Side-chain substitutions in a minibinder against a bacterial putative acetyltransferase

This site on a bacterial putative acetyltransferase posed a problem of mixed chemistry. Nonpolar side chains lay among acidic and basic ones, alongside accessible backbone groups, so a binder had to cover greasy surface while compensating any polar group it took away from water.

The target sequence was: MQPGWRILPADFDDARLQALLTLHLDGMRRYSPACGVHALDLSGLKAPGVTLYTLWHDQALLGMGALRLDPDGVAEIKSMRTHPDHLGRGVGRALLEHLIAEACRQGYRRLSLETGSGPAFDAALNLYGARGFKKGEAFGGYTASDFNQFYRLDLKPA

The starting design, a helical minibinder of 84 residues, was: SEEEEIERKVEEFLELLEKFFQMAFYKRLNKEEFKEKLREFLEKNPELFEAFAKSQGKDAEEWKDEFIEQMAEYYMMQKMLMMA

In silico complex, binder last:
């Protein structure tokens, strides 16, 4: 991780995070309920066991990533996003190492993820593959489909 | 007032609906499981759903299946955007 970079749990009231989340969630707007309930947009990130982490350099938000830790031993990476102005700087790698370290610190033996298929997911798959994640079976009650893929990394005891 | 009571029910419905979505993410429901559980939720809270439907200019019984499908599509899109 580069000098001066800091990773913190998300402050959902921070306007800079709200802007990145708006960008990240932009695709949901055409599926927005007729009822206009935008508070539901963050339900997955606020679900039990989920912590969203934010990576900062000074006052700039460089990216985010979430870790879900279940009591039954499942640890899962979710919602990885590098801020568009900071692509190619190793932001995703730094966030990934933080999530791995946190899962290890909490005593988890495996860190898993679900990702999609197609060109939009190639950068993420390259990141995970370079770190040693291996393709595996559906976990945590997920149903396999033609679109989703599952990867995992075995963790050493803390 | 009657208007204040309707607004109170709508507010309560939306708070419970947010909790329902959080539960759905926690249990990693697929689309069909989400729809089944949402139907149960609406049927356990019929007065709240009726107030909410009215606030949207809808009849609750006529709108229920469409509402469930709309919420399920929204849930599935959010799940996709939360992929790693």
């Amino acid at each position: 991780m580069q000098p001066g970079w800091r990773i913190l749990p998300a402050d959902f009231d921070d306007a800079r995070l709200q802007a990145l989340l708006t960008l990240h969630l932009d695709g949901m707007r055409r599926y927005s309920p007729a009822c206009g309930v935008h508070a539901l947009d963050l339900s997955g990130l606020k679900a039990p066991g989920v912590t969203l982490y934010t990576l900062w350099h000074d006052q700039a938000l460089l990216g985010m990533g979430a870790l879900r830790l279940d009591p039954d031993g499942v640890a899962e990476i979710k919602s990885m996003r590098t801020h568009p102005d900071h692509l190619g700087r190793g932001v995703g790698r730094a966030l990934l190492e933080h999530l791995i370290a946190e899962a290890c610190r909490q005593g988890y033996r495996r860190l898993s993820l679900e990702t999609g298929s197609g060109p939009a997911f190639d950068a993420a798959l390259n990141l995970y593959g370079a770190r040693g994640f291996k393709k595996g079976e559906a976990f945590g009650g997920y149903t396999a489909s033609d679109f989703n893929q599952f990867y995992r990394l075995d963790l050493k005891p803390a | 007032s009657e208007e204040e009571e309707i607004e109170r029910k709508v507010e309560e419905f939306l708070e419970l609906l947010e909790k329902f979505f959080q539960m759905a993410f926690y249990k990693r429901l697929n689309k069909e499981e989400f729809k089944e559980k949402l139907r149960e939720f609406l049927e356990k809270n019929p007065e709240l759903f009726e107030a909410f439907a009215k606030s949207q200019g809808k009849d609750a019984e006529e709108w229920k299946d469409e509402f469930i499908e709309q919420m399920a599509e929204y849930y599935m899109m959010q799940k996709m955007l939360m992929m790693a």

Each variant was made from the best design so far and compared with it, and all substitutions were in the binder. Both the structures and the outcomes, which were judged at the interface, came from computation rather than measurement.

Variant 1. The substitution p.Gln78Leu replaced a glutamine in helix 4 that lay against the target's Met28 and Asp41 and hydrogen-bonded to the backbone of Leu40, Ser43 and Gly44. The modelled interface improved, and this became the best design so far. Leucine kept the contacts with Met28 and Asp41 but gave up the hydrogen bonds. Perhaps those bonds had not repaid the cost of burying an amide, and leucine also suits a helix well.

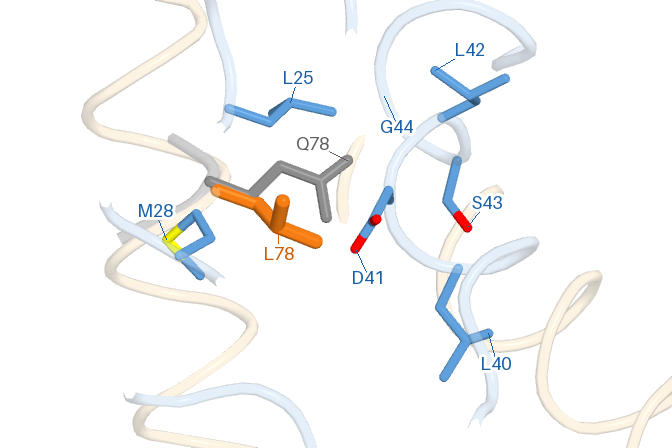
The substitution p.Gln78Leu, with the old side chain gray, the new one orange, and target residues including Met28, Leu40 and Asp41 blue. These views use one predicted model apiece and draw its polar contacts as dashes; a bond that most other predictions lack is treated as absent in the text.

Variant 2. At the binder's C-terminus, p.Ala84Leu enlarged an alanine that nestled against target residues Ile77, Leu113 and Tyr128 while its backbone hydrogen-bonded to Glu114 and Thr115. The calculation strongly disfavored it. The binder could no longer be placed reliably, leaving no contacts to interpret, but a branched side chain probably did not fit the space that had held a methyl group.

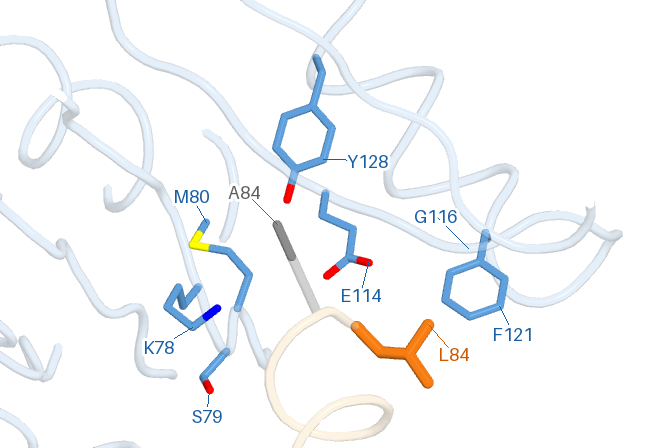
The p.Ala84Leu variant laid onto the earlier design's pose, near target Ser79, Glu114 and Tyr128.

Variant 3. Helix 4 received both p.Leu78Lys and p.Leu81Trp. Leu78 had touched the target's Met28 and Asp41, while Leu81 had touched its Leu25 and Met28 and made a backbone hydrogen bond to His24. The pair scored far below the best design so far and yielded no trustworthy placement. A partly buried charge, an oversized indole or both could have been responsible.

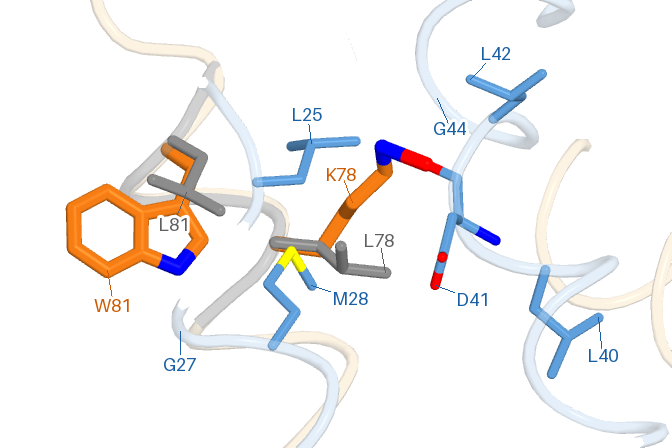
The substitutions p.Leu78Lys and p.Leu81Trp, with target Leu25, Met28 and Asp41.

Variant 4. Here p.Met23Gln changed a helix 1 residue with no consistent target contact, and p.Leu81Ala shortened the leucine beside target Leu25 and Met28. The calculation favored the combination, and both substitutions were carried forward with Leu78. Gln23 only grazed target Pro48, while Ala81 shed the leucine's packing and retained the backbone hydrogen bond to target His24. A smaller residue may have let helix 4 settle more comfortably, although neither substitution was tested alone.

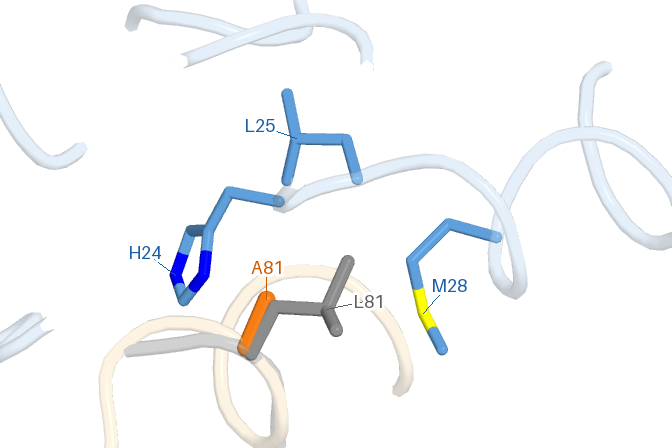
The substitution p.Leu81Ala beside target His24, Leu25 and Met28.

Variant 5. This variant combined p.Leu17Phe, at a helix 1 contact with target Leu40, and p.Ala81Thr, where the backbone bonded to target His24. The modelled interface deteriorated. Both contacts survived and Thr81 reached target Leu25; elsewhere, binder Tyr74 gained a contact with Met28 and binder Phe52 lost one with Cys35. Threonine's β-branch is awkward in a helix, but the bulkier Phe17 could equally have disturbed the fit.

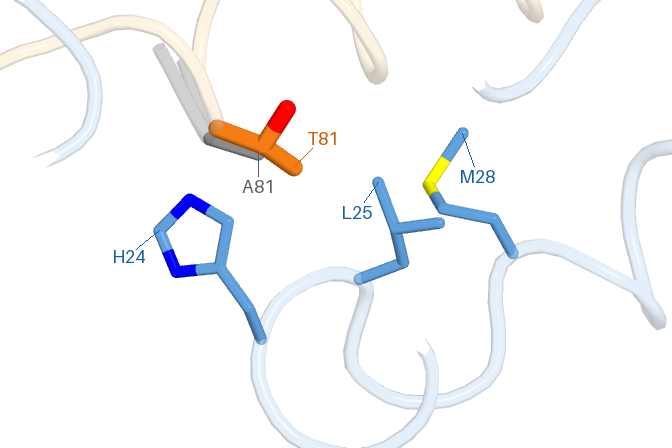
The substitution p.Ala81Thr beside target His24, Leu25 and Met28.

Variant 6. The substitution p.Val10Ala trimmed a helix 1 valine that had no lasting contact with the target. The result was essentially unchanged, and valine was retained. Alanine made no steady contact either, as expected for a position away from the interface.

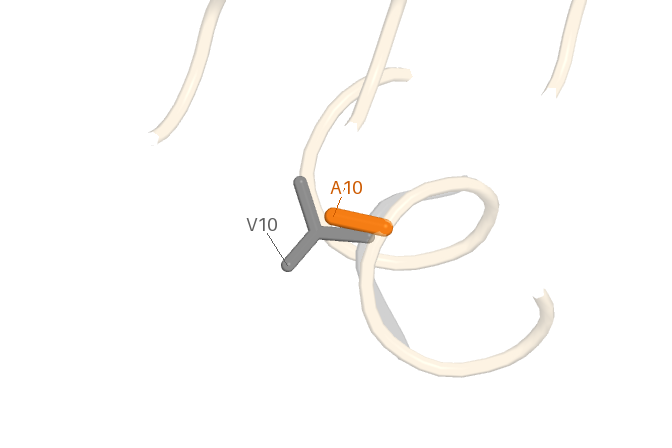
The substitution p.Val10Ala, with no target residue near enough to draw.

Variant 7. With p.Gln22Glu, a helix 1 amide resting against target Ser43 and Lys46 became a carboxylate. This scored below the best design so far. Glu22 stayed against Ser43 but lost contact with Lys46 instead of forming a salt bridge. The new charge may have been partly stripped of water without finding a partner.

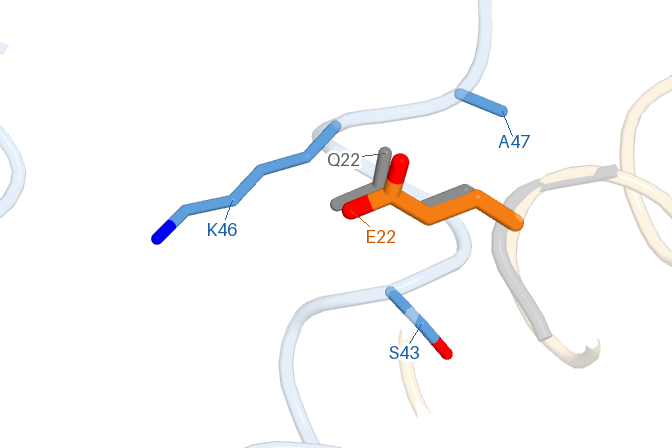
The substitution p.Gln22Glu, with target Ser43, Lys46 and Ala47.

Variant 8. In the loop after helix 1, p.Arg28Tyr replaced an arginine that formed salt bridges with target Asp70 and Glu76 and a hydrogen bond to the Gly140 backbone. It also lay against Gly140, Tyr142 and the like-charged Arg68 of the target. The variant was heavily disfavored, and no dependable arrangement of the complex emerged. Tyrosine cannot supply a positive charge, which suggested that pairing with the acids mattered more than any repulsion from Arg68.

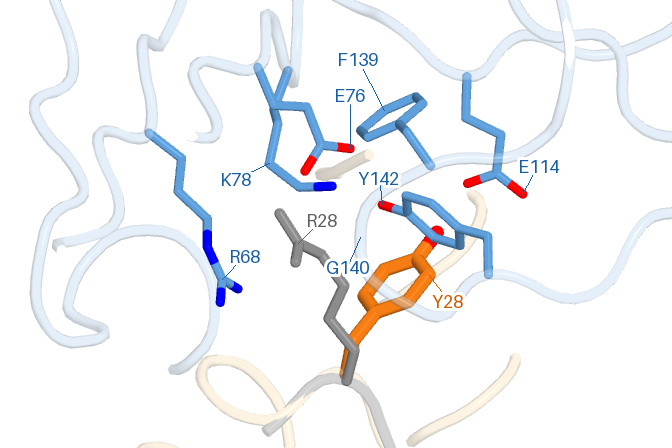
The p.Arg28Tyr variant laid onto the earlier design's pose, near target Arg68, Glu76 and Tyr142.

Variant 9. Tryptophans entered through p.Phe25Trp and p.Met83Trp. Phe25 in helix 1 had covered target Ser43 and Gly44, its backbone bonding to Arg68, and Met83 in the tail had met target Glu114, Thr115 and Phe147. The calculation disfavored the pair. Yet Trp25 added a hydrogen bond to Ser43 and contact with Ala47, and Trp83 bonded to Glu114 and reached Gly116, Phe121 and Asn148. Binder Gln56 gained a hydrogen bond to the target's Cys35 backbone, but binder Phe52 left Cys35 and binder Arg28 lost its bond to Gly140. The larger rings may have bought local contacts at the expense of the overall fit.

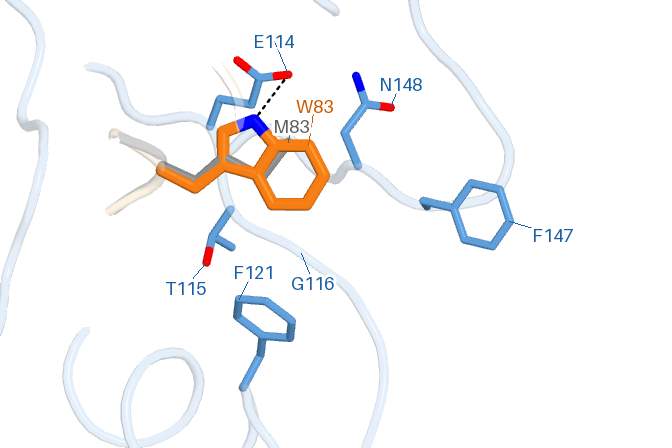
The substitution p.Met83Trp among target Glu114, Thr115, Phe121 and Phe147.

Variant 10. The substitution p.Phe21Leu altered a helix 1 contact with target Leu40, while p.Ala84Met lengthened the terminal residue seated against target Ile77, Leu113 and Tyr128. Together they scored below the best design so far. Leu21 kept Leu40 and added Ser43, but Met84 turned to target Phe121, losing the alanine's packing and backbone hydrogen bonds. Among other shifts, the backbone of binder Met83 took up a bond to Thr115. A displaced terminus was a plausible cause, though Leu21 may have contributed.

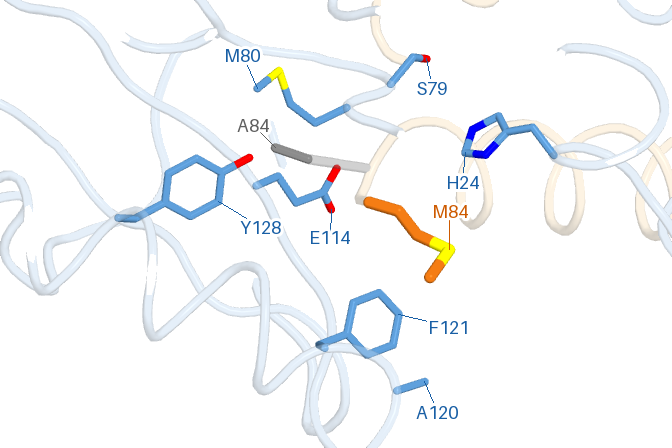
The substitution p.Ala84Met, with target Glu114, Phe121 and Tyr128.

Variant 11. In helix 3, p.Phe52Trp enlarged a ring that leaned on target Cys35. The calculation showed no clear preference, so phenylalanine stayed. Tryptophan met target Val37 instead, apparently exchanging one nonpolar loop contact for another of similar worth.

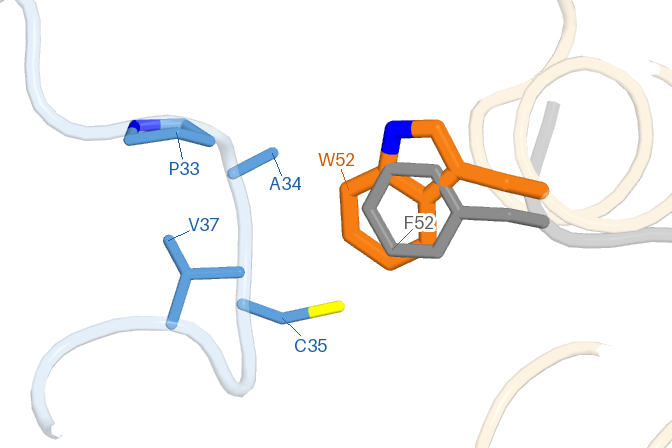
The substitution p.Phe52Trp beside target Pro33, Cys35 and Val37.

Variant 12. The glutamine next to target Ser43 and Lys46 was changed again, by p.Gln22Met. This variant fell far below the best design so far, and its position on the target was uncertain. Since glutamate had also fared worse, the site seemed to prefer a neutral polar side chain, although glutamine's contacts did not explain so large a loss.

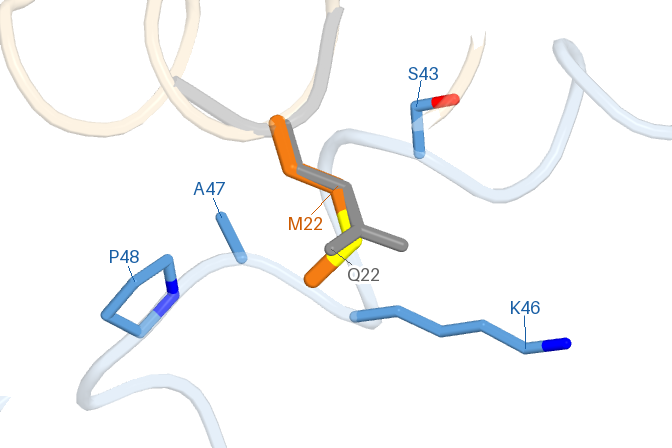
The p.Gln22Met variant laid onto the earlier design's pose, near target Ser43, Lys46 and Pro48.

Variant 13. In helix 4, p.Tyr74Lys replaced a tyrosine that touched target Pro33 and Leu40 and hydrogen-bonded to both the backbone and side chain of Asp41. The modelled interface held about level, and the substitution was not adopted. Lysine kept the Leu40 contact and formed a salt bridge with Asp41, which probably offset the lost hydrogen bonds.

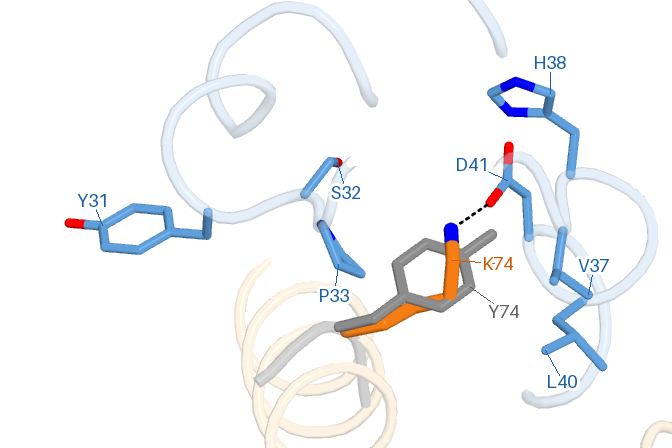
The substitution p.Tyr74Lys, with target Pro33, Leu40 and Asp41.

Variant 14. The same tyrosine, with its bonds to target Asp41, underwent p.Tyr74Arg. This too scored about even, and tyrosine remained. Arginine paired with Asp41, lay against target Val37 and bonded to its backbone, while binder Glu18 lost contact with Leu40. Quite different side chains seemed acceptable here if they offered Asp41 a polar partner.

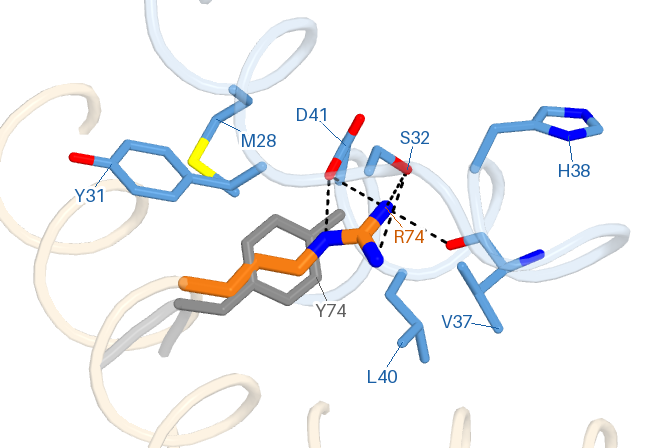
The substitution p.Tyr74Arg, with target Val37, Leu40 and Asp41.

Variant 15. In this pairing, p.Phe52Ala removed the ring beside target Cys35, and p.Tyr74Phe removed the hydroxyl that bonded to target Asp41. The modelled interface deteriorated sharply. Ala52 made no persistent contact, and Phe74 sat against Leu40 and Asp41 without hydrogen bonding. Binder Arg28 and Met83 also lost their packing against target Arg68 and Phe147, respectively. Covering a carboxylate without satisfying it is usually costly, but the missing ring at position 52 could also have mattered.

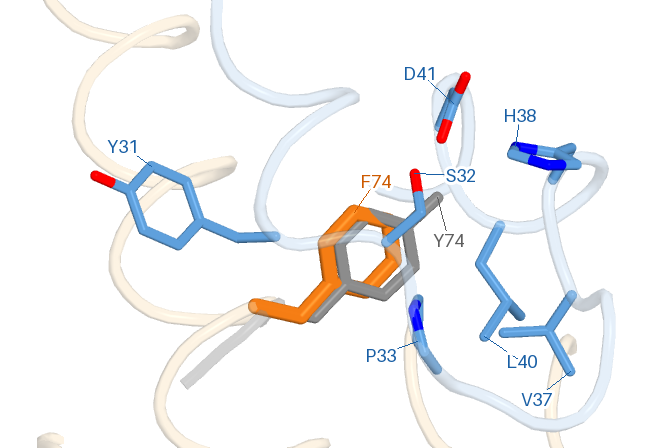
The substitution p.Tyr74Phe near target Pro33, Leu40 and Asp41.

Variant 16. The substitutions p.Leu14Ala and p.Met71Arg changed a helix 1 leucine that just brushed target Val37 and a helix 4 methionine that rested on target Pro33. The calculation was largely indifferent, and neither was kept. Neither new residue engaged the target consistently, suggesting that the original contacts had contributed little.

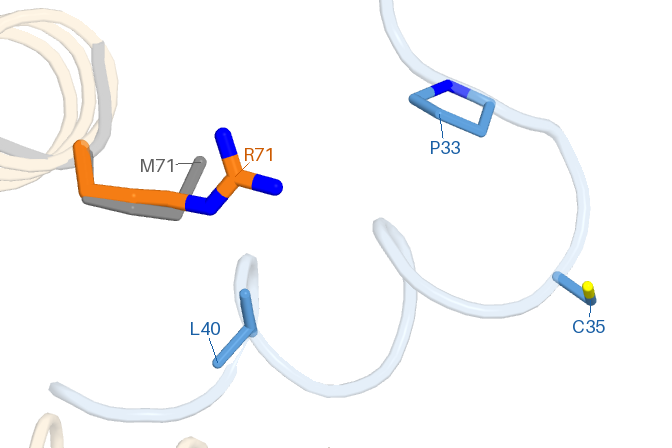
The substitution p.Met71Arg, with target Pro33, Cys35 and Leu40.

Variant 17. With p.Phe52Val and p.Tyr74Leu, aliphatic side chains replaced the ring on target Cys35 and the tyrosine bonded to target Asp41. The calculation disfavored this by a wide margin. Val52 only skimmed target Leu40, and Leu74 met target Leu25 instead of Asp41. Binder Leu14 reached Gly36, while binder Glu18, Arg28 and Met83 lost packing against Leu40, Arg68 and Phe147, respectively. Such scattered changes suggested that the binder had shifted, though neither substitution could be blamed alone.

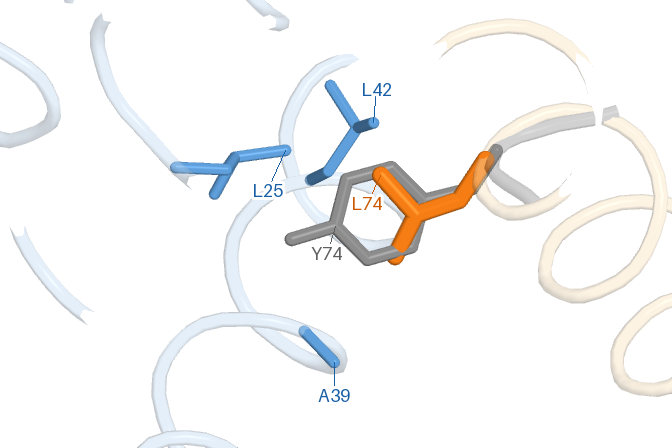
The substitution p.Tyr74Leu, with the old binder laid onto the new pose near target Leu25, Ala39 and Leu42.

The best design overall was variant 4, carrying p.Met23Gln, p.Gln78Leu and p.Leu81Ala. It scored far above the starting design, and its interface was predicted with confidence.

Its sequence was: SEEEEIERKVEEFLELLEKFFQQAFYKRLNKEEFKEKLREFLEKNPELFEAFAKSQGKDAEEWKDEFIEQMAEYYMMLKMAMMA

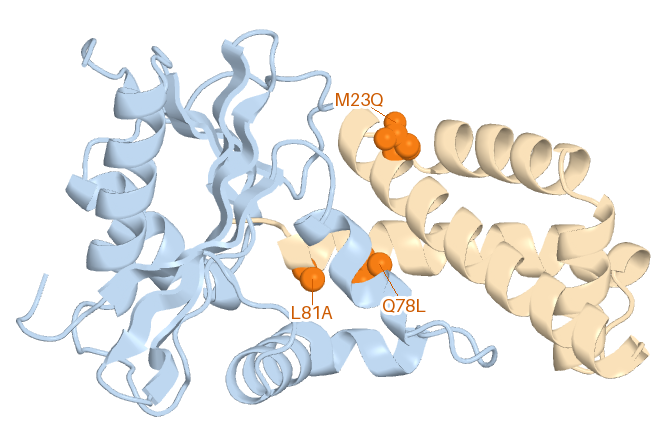
The whole final complex, with the target pale blue, the binder pale orange and side chains that differ from the start as orange spheres.

The predictions favored an interface carried by the binder's helix 1, the following loop, helix 4 and the tail. Its polar positions called for matched partners: Arg28 facing target Asp70 and Glu76, a neutral glutamine at position 22, and a hydrogen-bond donor or cation at position 74 for target Asp41. Tyrosine, lysine and arginine served there about equally, whereas nonpolar replacements, tried only alongside a smaller residue at position 52, were strongly disfavored.

For packing, the predictions favored leucine over glutamine at binder position 78 and accepted either phenylalanine or tryptophan at 52. The best design kept Leu17 and Phe21 over target Leu40, Phe25 over Ser43 and Gly44, and Met82 and Met83 against the target's strand region. Alanine was preferred at position 84, where the binder's backbone bonded to a target strand, and apparently at 81, although that evidence came only from paired substitutions. Positions 10, 14 and 71 tolerated the changes tried. The predictions argued against enlarging the terminal residue, stripping the target's acids of their partners, or adding bulky rings simply to make more contacts.